Student: The target is a bacterial polymerase nucleotidyl transferase domain-containing protein.

Target sequence: MIERFVRQIAERFDPERIILFGSYAYGKPTPDSDVDILVIMNTPMREVMQAAEIRDAIDYPFALDLLVRTPEKVAQRITLGDFFMREITKRGKVMYERPNR

Starting minibinder: GKKIPIDIEVAVSKKDNLYVEVTPKDGDDSALKVRSVQVKAKGIKKVIVKLTVDGNTVTVTIPLEKGKSPSVTVEIELPDDDDEIDVDIIVQ

A model of the two together, with the target as the first chain:
């Protein structure tokens, strides 16, 4: 289920990387748990609007938390010591990574 | 305690899906976990975000406007460095 959703994002939005985090990646998810996904991609729109566009475009049969961040924002937040972003990048499960160019 | 700026960002999609993100504005805060909520926005005029630390609640009301992505920054005081911020999101 999650892998199919990730594949559709990769095909339609050309992200750099997609990372699963939270209980589905390093916890014990329950039926009420959201699937937590970070999509790292370039975008000309606000990140929250890009996330909304992805959620509208792709059907998913699970509760979803989806965040979009540009690669530059991710690097910036890690440099600033953002614990949340560092935890995702260190403990998260990389579900998709763009091939080296 | 320390005061931490928190960003609250809202988006309403073309399909009337409401998305709310609550994230720390500055990067060095282990007390906040990001919250992202999807709900149907039809008939909803505002989002109320309640941030609670150690029994103290800060309430932020964000009116919804079609075609806009409003954002608000609030400061939250952490009495202890280990305190977590509890986030409740209410739509009306």
């Amino acid at each position: 289920m999650i892998e199919r959703f990730v594949r559709q994002i990769a095909e339609r939005f050309d992200p750099e990387r997609i990372i699963l985090f939270g209980s589905y990646a390093y916890g014990k998810p329950t039926p009420d748990s959201d699937v937590d996904i970070l999509v790292i991609m370039n975008t000309p729109m606000r990140e929250v609007m890009q996330a909304a566009e992805i959620r509208d475009a792709i059907d998913y049969p699970f509760a979803l938390d989806l965040l979009v961040r540009t690669p530059e924002k991710v690097a910036q937040r890690i440099t600033l010591g953002d614990f949340f972003m560092r935890e995702i990048t260190k403990r998260g499960k990389v579900m998709y990574e763009r091939p080296n160019r | 305690g320390k005061k931490i700026p928190i960003d609250i960002e809202v988006a309403v999609s073309k399909k009337d899906n409401l998305y709310v993100e609550v994230t720390p504005k500055d990067g060095d805060d282990s007390a906040l976990k990001v919250r992202s909520v999807q709900v149907k926005a039809k008939g909803i005029k505002k989002v109320i975000v309640k941030l609670t630390v150690d029994g103290n609640t800060v309430t932020v009301t964000i009116p919804l406007e079609k075609g806009k992505s409003p954002s608000v920054t609030v400061e939250i005081e952490l009495p202890d460095d280990d305190d977590e911020i509890d986030v409740d999101i209410i739509v009306q």

Tutor: Every interface here is modelled, and every effect on binding is predicted from those structures rather than measured.

Student: The first round makes S13N/S69W/S71Q in the binder. What happens?

Tutor: S13 hydrogen-bonds to target D56, S69 contacts target R46 and M49, and S71 grazes that R46. The variant ranks far lower. It cannot be placed reliably on the target, so no contacts explain the drop or single out a mutation.

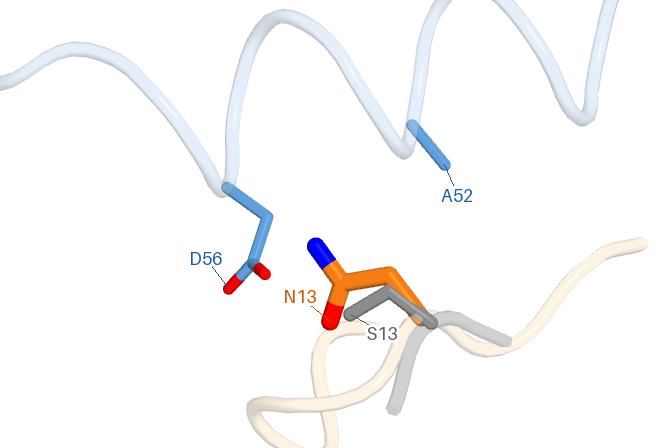
S13N near target A52 and D56, with the old side chain gray, the new one orange and target residues blue. Dashes in these pictures mark polar contacts in a single prediction; some don't hold up in repeat predictions, and the text doesn't count them.

Student: What about E21R/G27S/Q38L?

Tutor: E21 forms a salt bridge with target R69, G27 makes a backbone hydrogen bond with target F83, and Q38 hydrogen-bonds to target R55 and Y60. This ranks worse than the start, with no dependable pose. Charge repulsion at binder position 21 and lost hydrogen bonds at 38 are plausible causes.

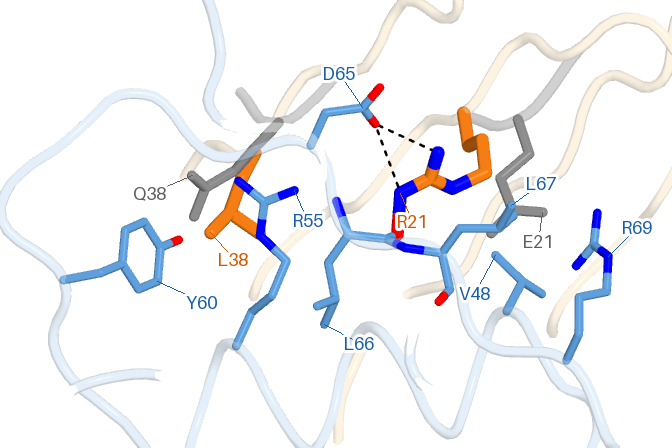
E21R and Q38L with target V48, R55, Y60 and R69.

Student: And D28Y/V37A?

Tutor: Neither original residue touches the target consistently. The ranking is about the same, and the start remains the best design so far. Y28 only brushes target F83, while A37 makes no steady contact.

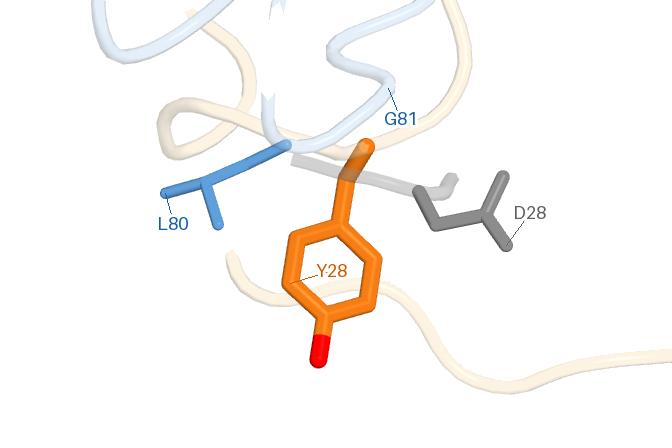
D28Y beside target L80 and G81.

Student: How does E21P/G27L fare?

Tutor: E21 lies against target V48 and L67 and pairs with R69, while G27 bonds to the backbone of target F83. The variant ranks higher, and both mutations carry forward. P21 rests on target V48, and L27 grazes target F83 and F84. Binder E9 switches its salt bridge from target R46 to R69, and binder S13 and Y19 gain packing on the target helix, which may outweigh the lost bonds.

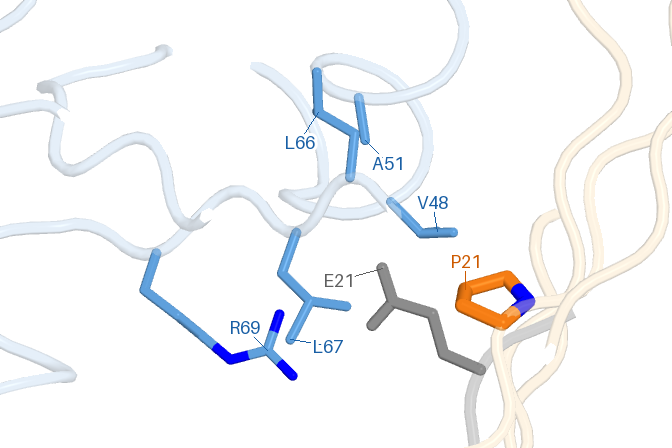
E21P with target V48, L67 and R69.

Student: What does D16G/Y19A/S30D do to that design?

Tutor: Y19 covers target A51, A52 and R55 and bonds to the backbone of L66. Binder D16 has no steady contact, and S30 skims target E87. The predicted effect is strongly negative, and the pose is uncertain. Alanine may leave too little to fill the ring's place, though the other mutations could contribute.

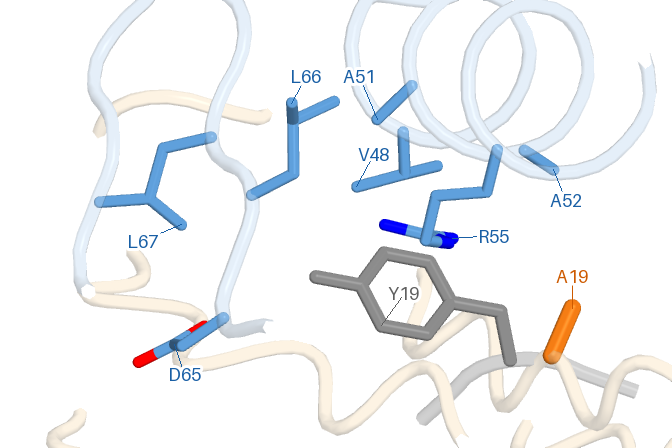
Y19A with target A51, A52, R55 and L66.

Student: Next is Y19F/P24L/D26W. What changes?

Tutor: Y19 has those same contacts, P24 sits on target F84, and D26 lies near the like-charged target D82. It ranks lower than the best design so far. F19 keeps the packing but lacks the hydrogen-bonding hydroxyl, while L24 and W26 only brush target F84 and F83. The added hydrophobic bulk seems to gain little.

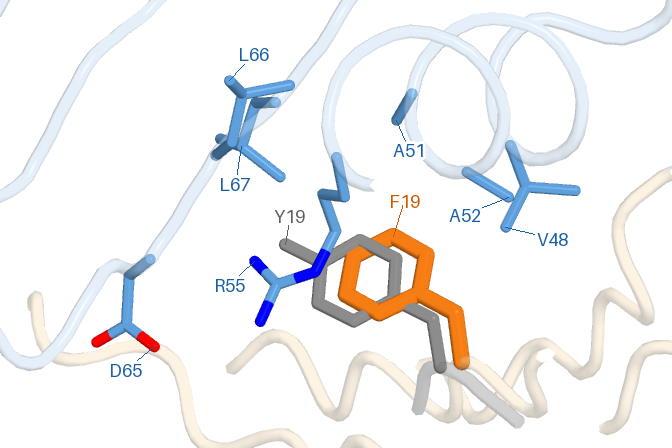
Y19F with target V48, A51, A52 and R55.

Student: And D26E/S36M?

Tutor: D26 is near target D82, and S36 hydrogen-bonds to target D65. By the model, this is less likely to bind. E26 makes only glancing contacts, and M36 lies against target R55 and D65, perhaps a poor exchange for a hydrogen bond on a charged surface.

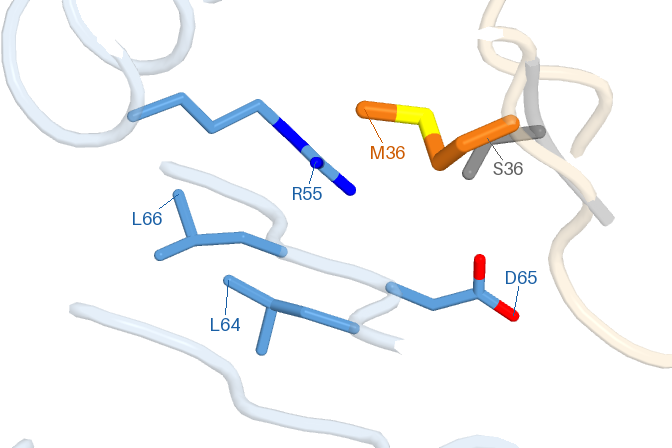
S36M beside target R55 and D65.

Student: What about E9L alone?

Tutor: E9, on the binder's first strand, touches target V48 and pairs with R69. The mutant ranks far worse and has no reliable placement. Leucine cannot form a salt bridge, which suggests that the charge matters here.

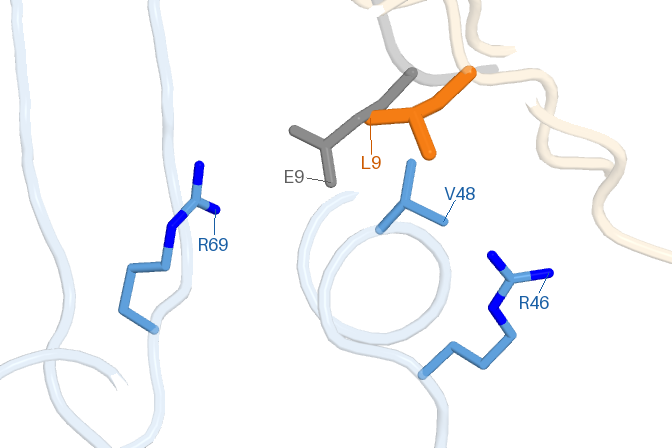
E9L with target R46, V48 and R69.

Student: How does P24F/S36N compare?

Tutor: P24 rests on target F84, and S36 bonds to target D65. The predicted effect is negative. N36 keeps that bond, but F24 hardly reaches target F84, and binder K25 loses its packing against target R77. A looser fit around the former proline may be responsible.

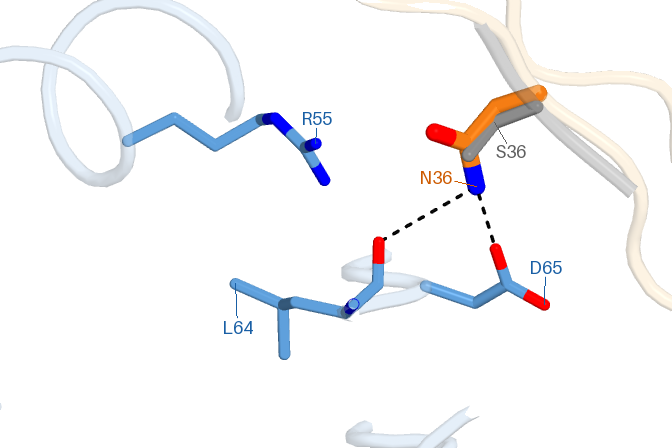
S36N beside target R55, L64 and D65.

Student: What happens with A11V/D28K?

Tutor: A11 nestles against target V48 and M49, and D28 against target F83. The pair ranks lower. V11 keeps the same partners and K28 makes lighter contact, while binder S13 and Y19 lose some helix packing. The branched valine may hold the sheet away from the target helix.

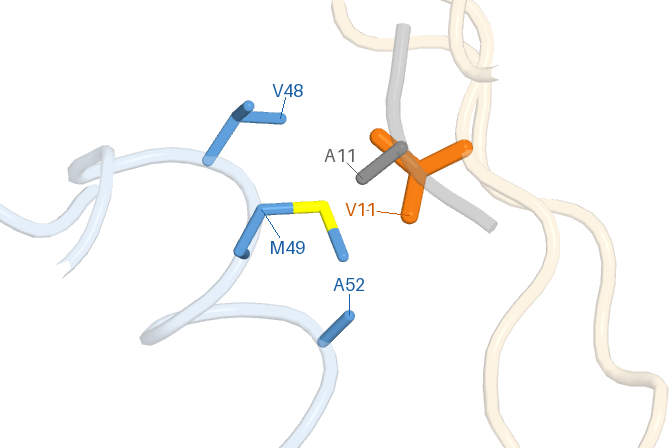
A11V with target V48, M49 and A52.

Student: And S13M/K14E/S30N?

Tutor: S13 touches target A52 and hydrogen-bonds to D56, while binder K14 and S30 graze target D56 and E87, respectively. This ranks far lower, without a trustworthy pose. Methionine may crowd the small serine's site, and E14 could repel target D56.

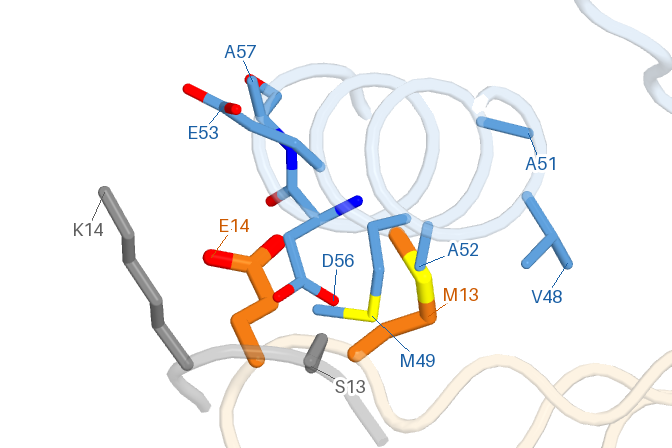
S13M and K14E, laid onto the earlier design's pose, near target A52, E53 and D56.

Student: The next round is Y19V/P21E/P70D. How does it rank?

Tutor: Y19 lies across target A51, A52 and R55, P21 touches target V48, and P70 has no steady contact. The variant ranks better and becomes the best design so far. The pose shifts, with V19 against target V48 and A52, the restored E21 pairing with target R69 in place of binder E9, and D70 just reaching target R46. Compact packing alongside that salt bridge may help, but no mutation can take sole credit.

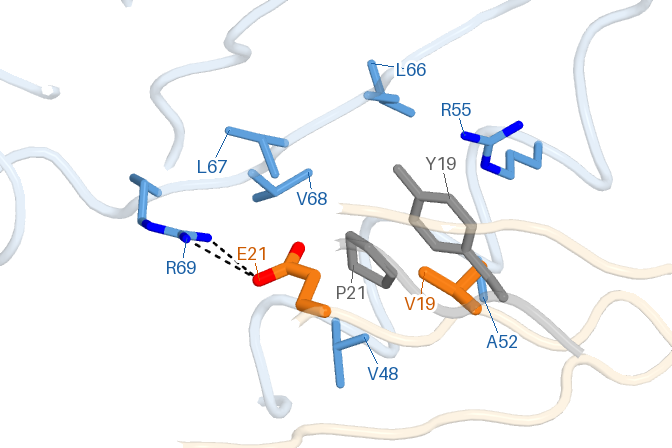
Y19V and P21E with target V48, A52, L67 and R69.

Student: From there, what does V19Y/E21R/S36D do?

Tutor: V19 and E21 hold the contacts just described, and S36 skims target D65, L66 and L67. The result ranks worse. Y19 bonds to target D56, but R21 cannot pair with target R69, and D36 gains a salt bridge to target R55 while approaching the negative D65. The charge mismatches probably offset the gains.

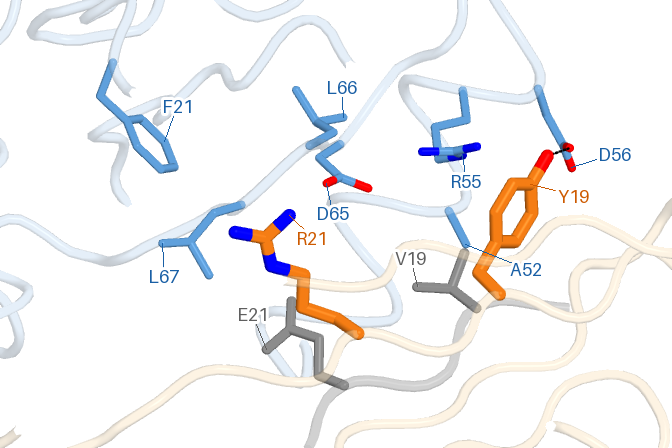
E21R and V19Y with target A52, R55, D56 and L67.

Student: What about A11L/V19L?

Tutor: Both original residues touch target V48, with A11 also on target M49 and V19 on target A52. The model makes this far less likely to bind. Both leucines still meet the helix, yet neither packs against target V48, suggesting that together they are too bulky for the close fit.

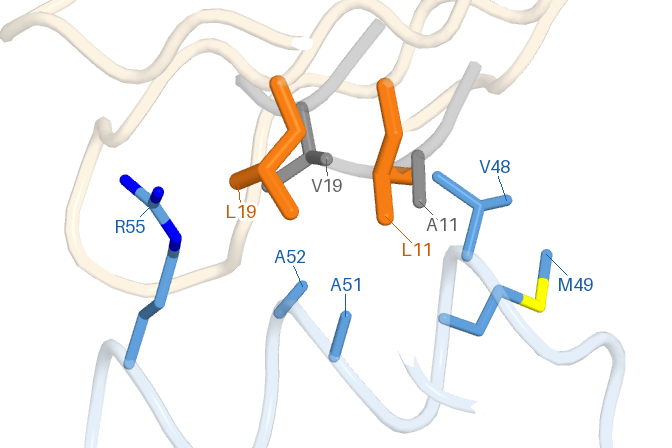
V19L and A11L with target V48, M49, A52 and R55.

Student: And A11K/L27V/D28H?

Tutor: A11 faces target V48 and M49, L27 leans on target D82, and D28 brushes target G81. It ranks far lower, and no clear pose emerges. A long, charged lysine on that hydrophobic patch is a likely cause, although the loop mutations may share the blame.

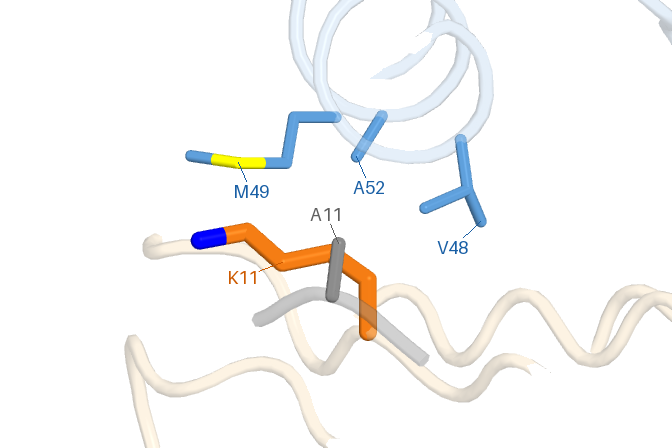
A11K with target V48, M49 and A52.

Student: What does S69D do alone?

Tutor: S69, on the binder's sixth strand, hydrogen-bonds to target R46 and lies against it and M49. The predicted effect is positive, so the mutation is kept. D69 preserves the packing and forms a salt bridge with target R46, the probable source of the gain. Binder V19 and Q38 also pick up contacts.

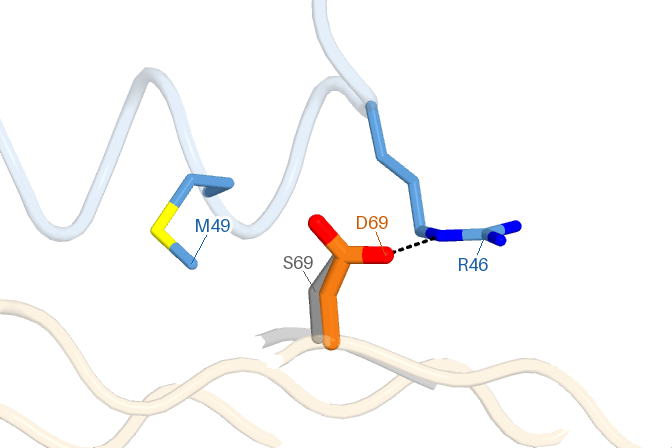
S69D beside target R46 and M49.

Student: How about A11E/K15R/D69A?

Tutor: A11 sits on target V48 and M49, K15 bonds through its backbone to target D56, and D69 pairs with target R46. This ranks far worse, with the placement unresolved. Alanine cannot keep the salt bridge, and E11 would put charge on a hydrophobic patch, so both may hurt.

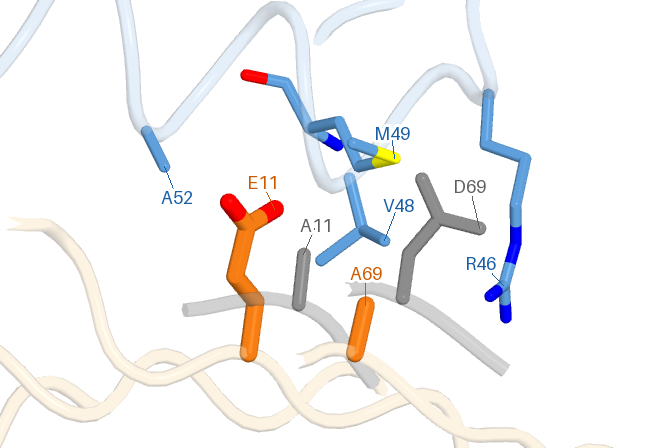
A11E and D69A with target R46, V48 and M49.

Student: And E9V/Q38E?

Tutor: E9 touches target V48 near the like-charged E47, and binder Q38 hydrogen-bonds to target R55, D65 and the L66 backbone. The predicted effect is strongly negative. V9 still touches target V48, and E38 bonds to target R55 and Y60 but no longer to D65 or L66. Glutamate lacks glutamine's hydrogen-bond donor, which may matter, as may removing the acid at binder position 9 again.

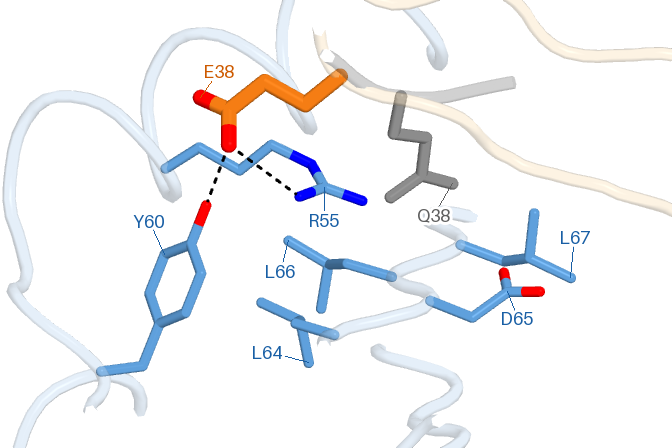
Q38E with target R55, Y60, D65 and L66.

Student: What happens with G67S?

Tutor: G67 only grazes target M49. The mutant ranks lower. S67 has no steady target contact, and polar contacts are actually gained elsewhere, so the contacts do not explain this result.

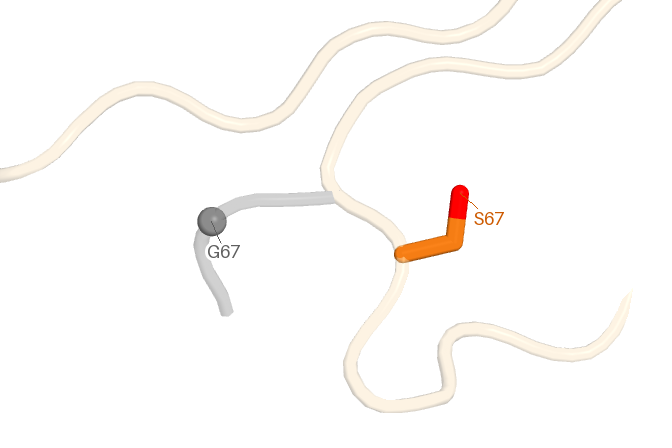
G67S, with the old binder laid onto the new pose.

Student: Which design is best overall?

Tutor: The one from the S69D round, which ranks far higher than the start. It carries Y19V/G27L/S69D/P70D, with position 21 back at glutamate.

Its sequence: GKKIPIDIEVAVSKKDNLVVEVTPKDLDDSALKVRSVQVKAKGIKKVIVKLTVDGNTVTVTIPLEKGKDDSVTVEIELPDDDDEIDVDIIVQ

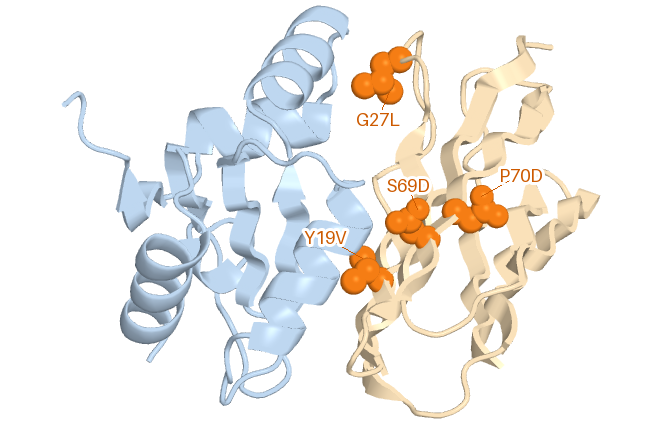
The final complex, with the target pale blue, the binder pale orange and side chains that differ from the start as orange spheres.

Student: What does this target want from a binder?

Tutor: The predictions favor a sheet with compact side chains against the target helix bearing V48, M49, A51 and A52. In the best design, those are binder A11 and V19. Around them, they favor acids near the target's arginines: D69 for target R46, E21 for target R69, and E9, which pairs with one or the other in several variants. Polar groups complete the modelled interface, with binder S13, N17 and the K15 backbone bonding to target D56, and binder Q38 linking target R55 and D65. At the edge, the binder's P24 and K25 backbones meet target R77, while binder L27 and V34 rest on target D82 and F84.

The predictions disfavor larger or charged residues at binder position 11, bulk at 13, alanine at 19, arginine at 21, hydrophobic residues at 9, and replacing P24 or Q38. Most of that is inferred from combined mutations, since only E9L, S69D and G67S are tested alone.